Student: How can a small helical binder grip a site made of loops, where exposed backbone and acidic side chains mingle with hydrophobic ones? The target is anaerobic ribonucleoside-triphosphate reductase-activating protein: MNYHNITKDDMLNGEGLRVVLWISGCSHRCRGCQNPQTWDCKSGIQFDESAKKEIFDELSKDYIAGITFTGGDPLHQKNLESVLDLVNEIRLSYPEKTIWLYSGYTWEQIMYPVVTNDFNPERDKFLKMRREIVKQCDVLVDGRYEEDKRDVTYHWAGSTNQRVIDVKKTLEQGSVILWENQ

The starting minibinder is: SREAREAIRKVNETIREMQRRFPGDEVFQKFKRQFEDFLAAGGARNLIRLRSALKGALALYKDLSQ

The predicted pose of the binder on its target:
């Protein structure tokens, strides 16, 4: 997995002050995308133990509410193993910190994908990893950026077709529940 | 709205206190710049993000005050 940046003390990409991982790789290629430099999976630098230490040092700070996964798409198939491993390790080390994830995949595409009736173990592995990653998140911001639906007053999402999803409540209720700031 | 103006006022009060007590703190100065840029981009209309900024400001102020 490659990444472009680890931004610290960020107030713009999720609730509170956060560490933000800007991951490389996106297949959505949305018109008017704010981060087209992140589309190439080979862009940025390789995510290694030094990058992980930088994230964990930030997460150790009491005023840091958690981590946000964004950039390209954290759920891109080339990112799935690294993101899943990192999310699991964060949950073990910092169970009180929140995990936010931005993806061009919708909740329905992740949890209830429409697949062909064939044997495809590689596809099925990717689908399983996406579900496992999202189940570990507190908030999923789902959906592709749509320039014609851009709204600068819309909360954490760039376009009104995107949703800010409370993952735990959505899993409990079996239908999408939007995240609320209480 | 009235709620948005109140949230901005509270964030600005917290920034003023941090500027008085911790003017050289790099994390505070970065937070201040982010909030200023957010408002310049039209953030005053986004109540949910203003409330989030207030949570961040108060958490940072508490940490610096220890």
């Amino acid at each position: 997995m490659n990444y472009h940046n680890i931004t610290k003390d960020d107030m713009l990409n999720g609730e509170g002050l956060r560490v933000v991982l800007w991951i490389s790789g996106c297949s959505h290629r949305c018109r008017g995308c704010q981060n087209p430099q992140t589309w190439d999976c080979k862009s940025g630098i390789q995510f290694d133990e030094s990058a992980k230490k930088e994230i964990f040092d930030e997460l150790s700070k009491d005023y840091i509410a958690g981590i946000t996964f964004t950039g390209g798409d954290p759920l891109h198939q080339k990112n799935l193993e690294s993101v899943l491993d990192l999310v699991n390790e964060i949950r073990l080390s910092y169970p009180e910190k929140t995990i936010w994830l931005y993806s061009g995949y919708t909740w329905e595409q992740i949890m209830y994908p429409v697949v062909t009736n064939d044997f495809n173990p590689e596809r099925d592995k990717f689908l399983k990893m996406r579900r496992e990653i999202v189940k570990q998140c507190d908030v999923l911001v789902d959906g592709r950026y749509e320039e014609d639906k851009r709204d600068v007053t819309y909360h954490w999402a760039g376009s009104t077709n995107q949703r800010v999803i409370d993952v735990k409540k959505t899993l409990e209720q079996g239908s999408v529940i939007l995240w609320e700031n209480q | 709205s009235r709620e948005a103006r109140e949230a901005i006022r509270k964030v600005n009060e917290t920034i003023r206190e941090m500027q008085r007590r911790f003017p050289g703190d790099e994390v505070f100065q970065k937070f201040k710049r982010q909030f200023e840029d957010f408002l310049a981009a039209g953030g005053a209309r986004n109540l949910i993000r203003l409330r989030s900024a207030l949570k961040g400001a108060l958490a940072l102020y508490k940490d610096l005050s220890q």

Tutor: It must cover nonpolar surface while replacing the hydrogen bonds that buried polar groups lose with water. Every structure and outcome here is computed, not measured, so any judgment of binding is a prediction.

Student: What does F35L/S52T do to the binder?

Tutor: It brings a large predicted loss, with no reliable pose. Phe35 in helix 2 lay against target Met11, while Ser52 in helix 3 touched target Glu15 and Trp156 and hydrogen-bonded to Gly16's backbone. Leucine offers less surface and threonine adds a branch; either could be responsible.

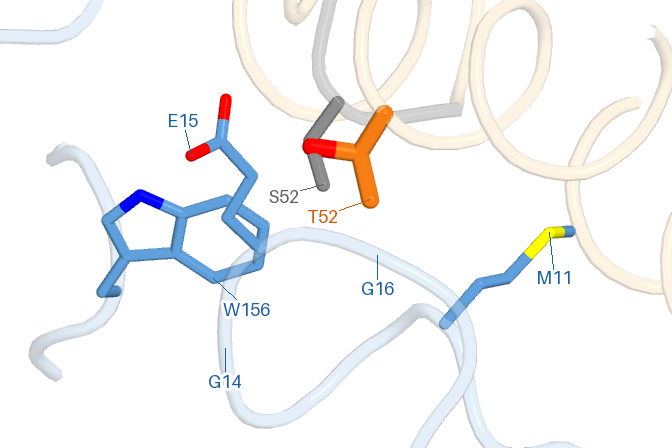
S52T near target Glu15, Gly16 and Trp156, with the old side chain gray, the new one orange and target residues blue. Only one of the repeated predictions is pictured each time, with dashes for its possible hydrogen bonds; the text follows the consensus of the predictions, so the two can differ.

Student: And S52H alone?

Tutor: The calculation strongly disfavors it, and the placement becomes uncertain. Serine's small hydroxyl can reach backbone in a tight space, where a histidine ring probably cannot fit.

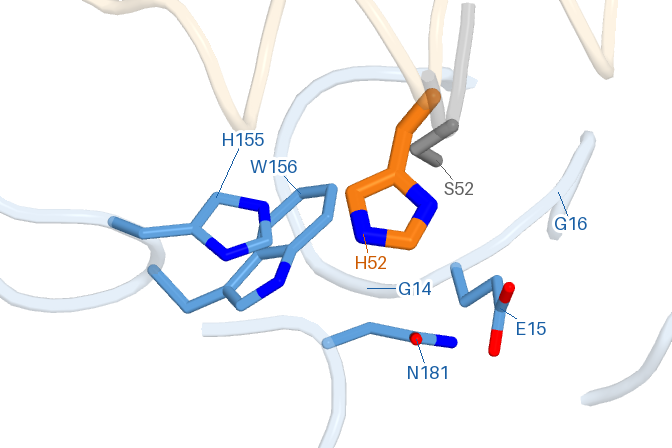
S52H beside target Glu15, Gly16 and Trp156.

Student: What about D63P?

Tutor: The predicted loss is large. Binder Asp63 sat near the like charge of target Asp62 and rested on target Tyr63. Proline removes that repulsion but makes no lasting contact and may distort helix 3. A new hydrogen bond from binder Arg49 to target His155's backbone does not compensate.

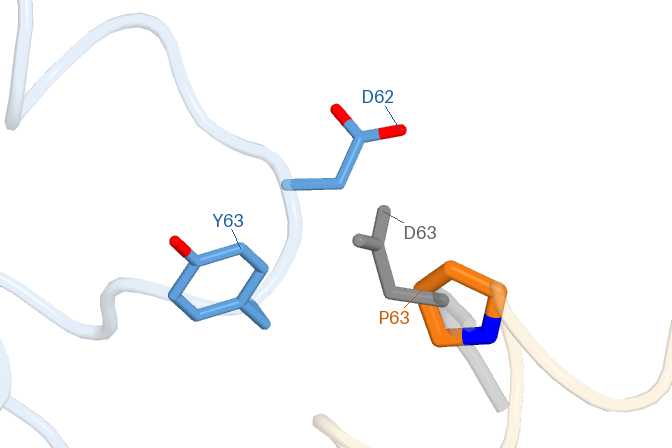
D63P near target Asp62 and Tyr63.

Student: How does R49T/S52A fare?

Tutor: It is heavily disfavored by the calculation, leaving no dependable pose. Arg49, in helix 3, hydrogen-bonded to target Leu12's backbone and lay along His155 and Trp156. Threonine lacks its reach and alanine lacks serine's hydroxyl, so both backbone anchors are plausibly compromised.

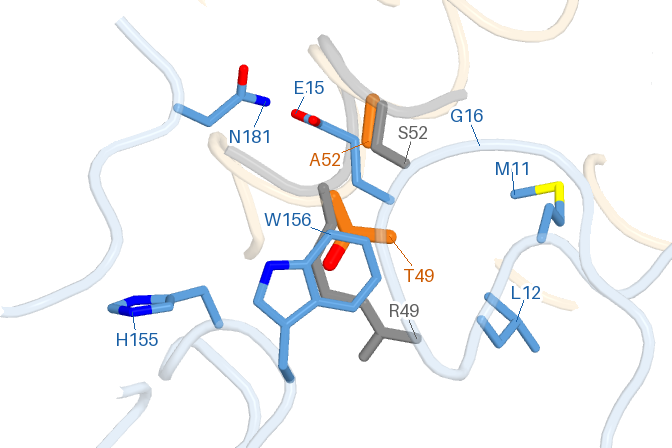
R49T/S52A among target Leu12, Gly16, His155 and Trp156.

Student: And A59V/D63Y?

Tutor: The prediction is essentially unchanged, so neither substitution is kept. Both helix 3 positions touch target Tyr63 before and after. Replacing aspartate removes the repulsion from target Asp62, but the pair shows no net benefit.

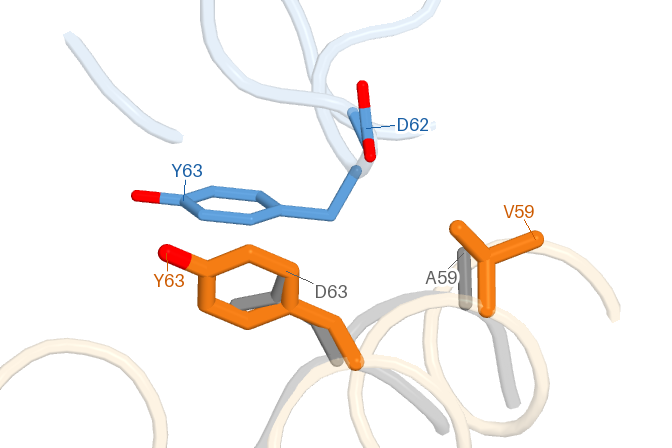
A59V/D63Y beside target Asp62 and Tyr63.

Student: What happens with R49I/S52A?

Tutor: This is a predicted loss. Ile49 keeps only target Trp156, Ala52 still touches Glu15 and Trp156, and both backbone hydrogen bonds disappear. New contacts from binder Lys30 to target Asp9 and binder Ile48 to Trp156 fall short. Still, it does better than R49T/S52A, perhaps because isoleucine covers the tryptophan better than threonine.

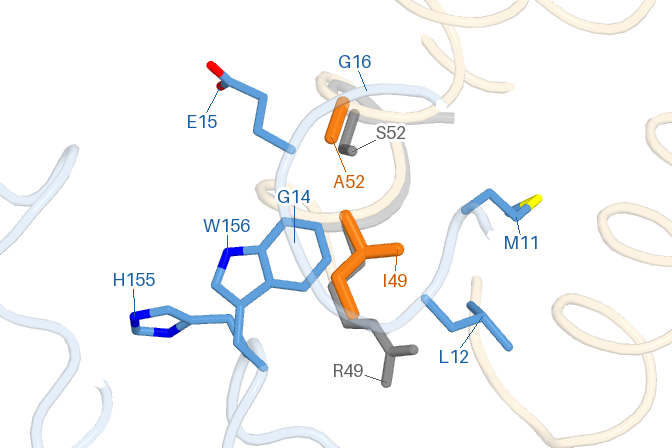
R49I/S52A near target Leu12, Glu15, Gly16 and Trp156.

Student: What of K30R/A53N?

Tutor: A large predicted loss follows, without a settled pose. Lys30 in helix 2 hydrogen-bonded to target Lys8's backbone, and Ala53 in helix 3 only grazed Met11. Arginine may alter the bond's geometry, or asparagine may crowd the methionine.

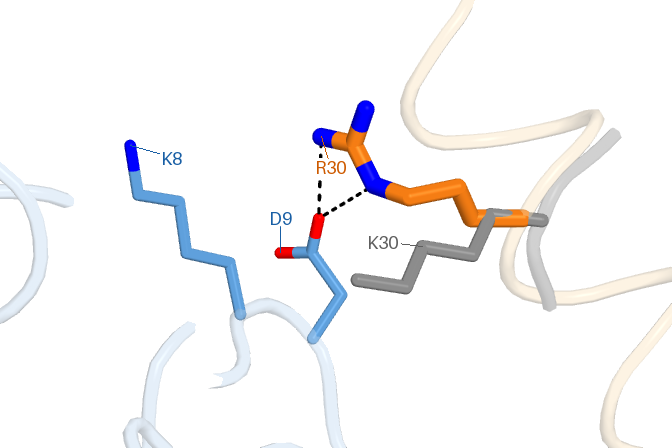
K30R near target Lys8 and Asp9.

Student: And F35W?

Tutor: The calculation favors it, making this variant the best design so far. Tryptophan contacts target Met11 just as phenylalanine did, so the contacts alone don't explain the gain. The broader ring may fill space better or support helix 2.

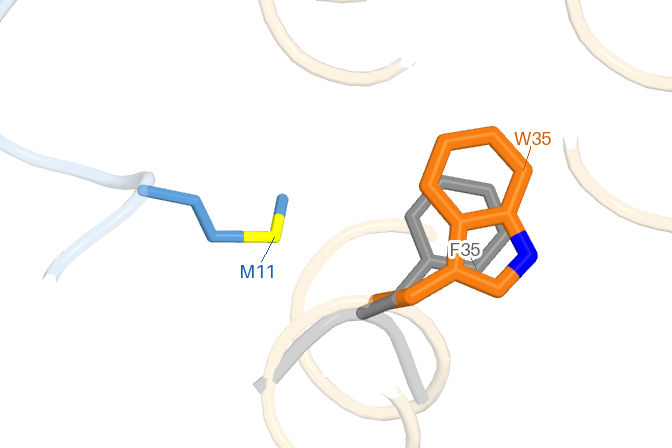
F35W beside target Met11.

Student: With Trp35 carried forward, what does S52H/L60A do?

Tutor: It gives a large predicted loss and no trustworthy placement. Alanine shortens Leu60, which covered target Tyr63 from helix 3. Histidine at 52 was already damaging alone, so this says little about position 60.

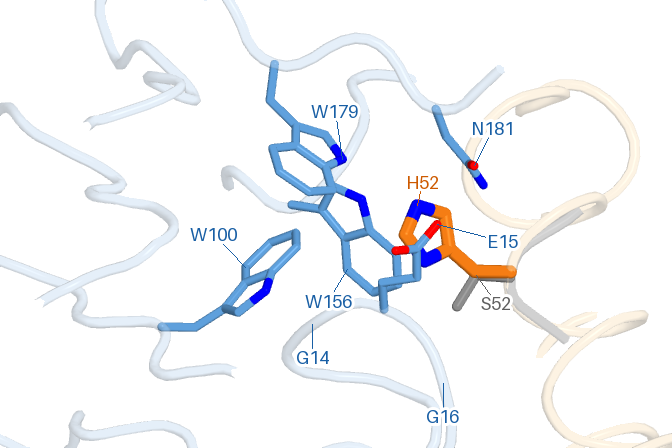
S52H overlaid on the earlier design's pose, near target Glu15, Gly16 and Trp156.

Student: How about V27T?

Tutor: It is disfavored by the calculation. This helix 2 position still touches target Asp9 and Tyr63, and binder Ile48 picks up Trp156. Threonine has valine's shape with a hydroxyl replacing a methyl, which suggests the spot prefers nonpolar surface.

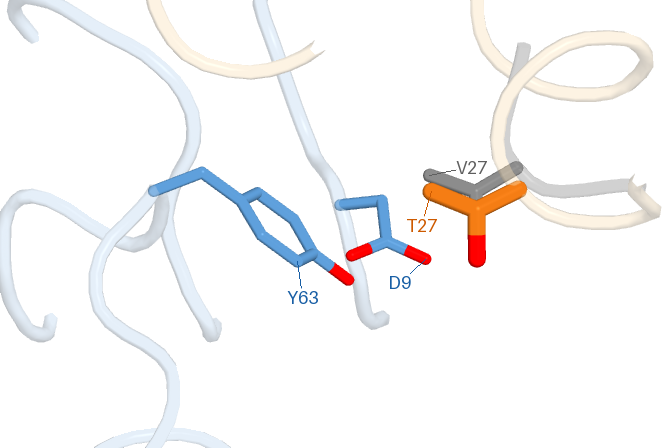
V27T with target Asp9 and Tyr63.

Student: What comes of R45N/S52K?

Tutor: The predicted loss is large, and the pose is unresolved. Arg45, in the loop before helix 3, leaned on target Thr153. Lysine at 52 might seem to suit target Glu15, but is probably too long for serine's niche, though the two substitutions cannot be separated.

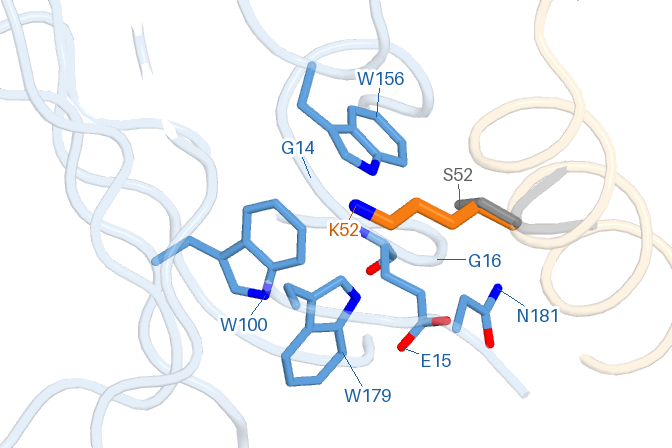
S52K overlaid on the earlier design's pose, near target Glu15, Gly16 and Trp156.

Student: And Q34K/R45Y?

Tutor: The calculation strongly disfavors the pair and finds no convincing pose. Gln34 in helix 2 lay against target Met11 and hydrogen-bonded to the backbone of Asp9 and Met11. Its amide can donate and accept hydrogen bonds, whereas lysine only donates. Tyrosine replacing the arginine by target Thr153 may also contribute.

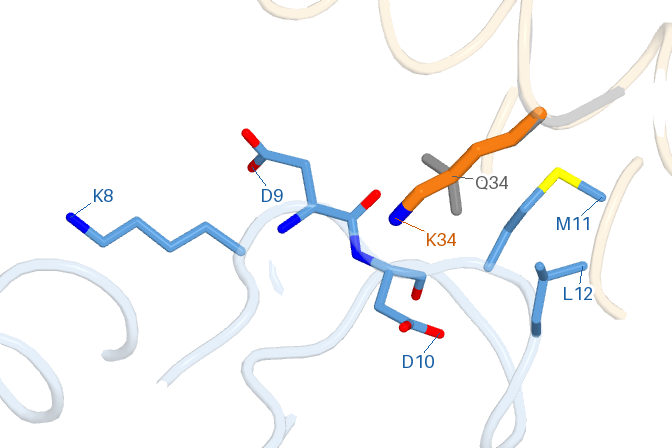
Q34K overlaid on the earlier design's pose, near target Asp9 and Met11.

Student: What does A41S do?

Tutor: It produces a predicted loss that contacts don't explain, since neither residue steadily touches the target. Serine is a poorer helix former than alanine and might weaken helix 2.

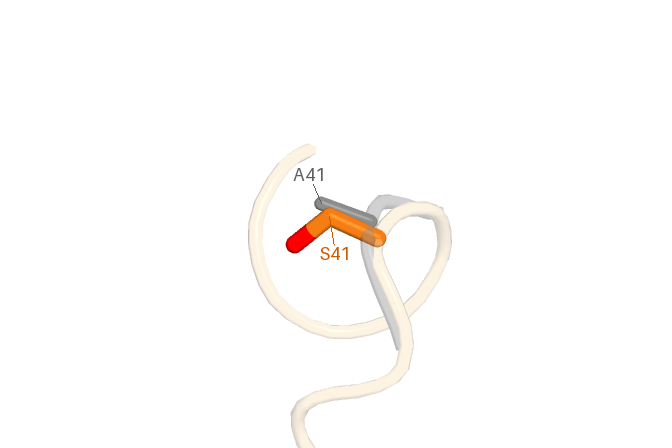
A41S, with no target residue close enough to be drawn.

Student: And F38L/I48A?

Tutor: That pair is disfavored by the calculation. In helix 2, Phe38 reached target Met11 and Leu12, but leucine keeps only Met11. In helix 3, Ala48 retains target His155 and trades Asn181 for Trp156. Binder Ala53 gains contact with Met11, while binder Asn46 loses its hydrogen bond to Thr153's backbone. Smaller side chains may let the interface shift.

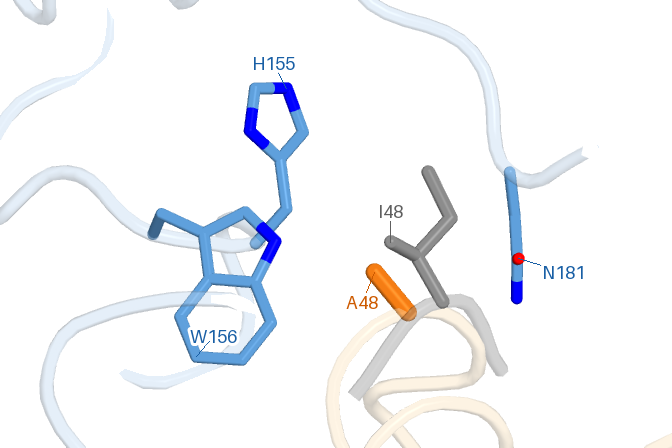
I48A near target His155, Trp156 and Asn181.

Student: What about N46V/R49S?

Tutor: A large predicted loss results, with the binder's position in doubt. Loop residue Asn46 hydrogen-bonded to target Thr153's backbone and touched His155. Valine's side chain cannot hydrogen-bond, and serine is probably too short to replace Arg49's link to target Leu12.

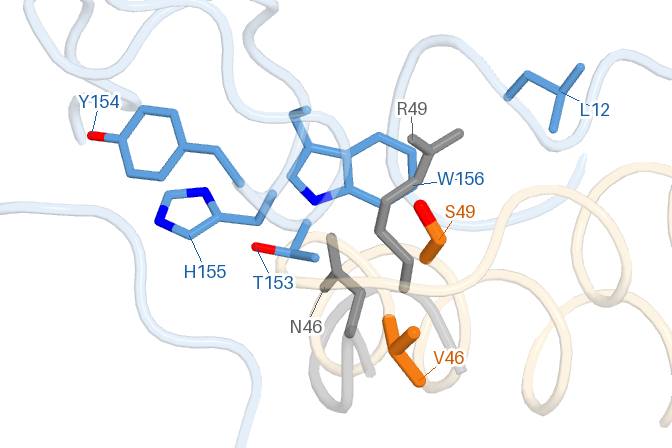
N46V/R49S overlaid on the earlier design's pose, near target Leu12, Thr153, His155 and Trp156.

Student: And A4I/D63Y?

Tutor: This is a predicted gain, and both substitutions are kept. Position 4, in helix 1, makes no lasting target contact either way. The binder's new Tyr63 rests on target Tyr63 without aspartate's repulsion from Asp62. Binder Ile48 gains a backbone hydrogen bond to target Asn181, while Arg45 leaves Thr153. Relieving the repulsion plausibly helps, but D63Y gave no gain alongside A59V, so neither substitution earns sole credit.

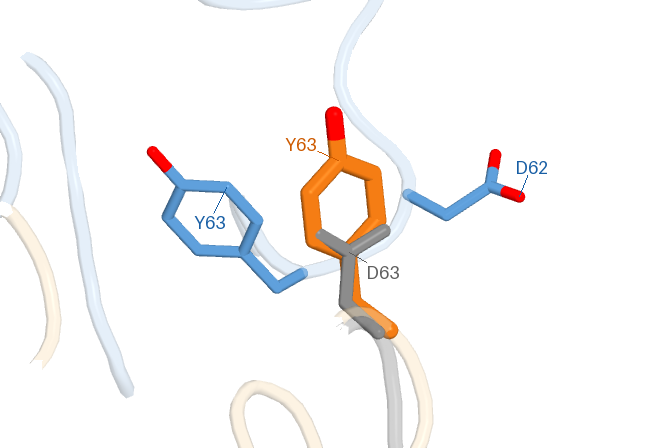
D63Y beside target Asp62 and Tyr63.

Student: Which design is best overall?

Tutor: A4I/F35W/D63Y, a large predicted gain over the start, with a confidently modelled interface: SREIREAIRKVNETIREMQRRFPGDEVFQKFKRQWEDFLAAGGARNLIRLRSALKGALALYKYLSQ

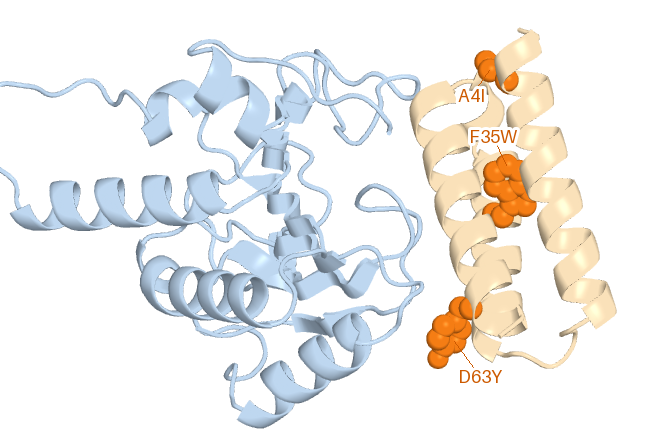
The final complex, target pale blue and binder pale orange, with side chains that differ from the start as orange spheres.

Student: So what does this target want from a binder?

Tutor: The predictions favor polar side chains that reach the target's loop backbone: binder Lys30 to Lys8, Gln34 to Asp9 and Met11, Asn46 to Thr153, Arg49 to Leu12, and a small Ser52 to Gly16. Most of these were changed only in pairs, so their individual importance is uncertain.

Nonpolar packing surrounds them. Binder Phe31 and Phe38 cover target Met11, Ile48 meets His155 and Asn181, and Val27, Ala59, Leu60 and Tyr63 gather around the target's Tyr63. Binder Lys55 adds a salt bridge to target Glu15. Tryptophan is favored at 35, although it is not among the final design's direct contacts.

The predictions argue against bulk at 52, a hydroxyl at 27, serine at 41, proline at 63, and giving up backbone hydrogen bonds for packing alone.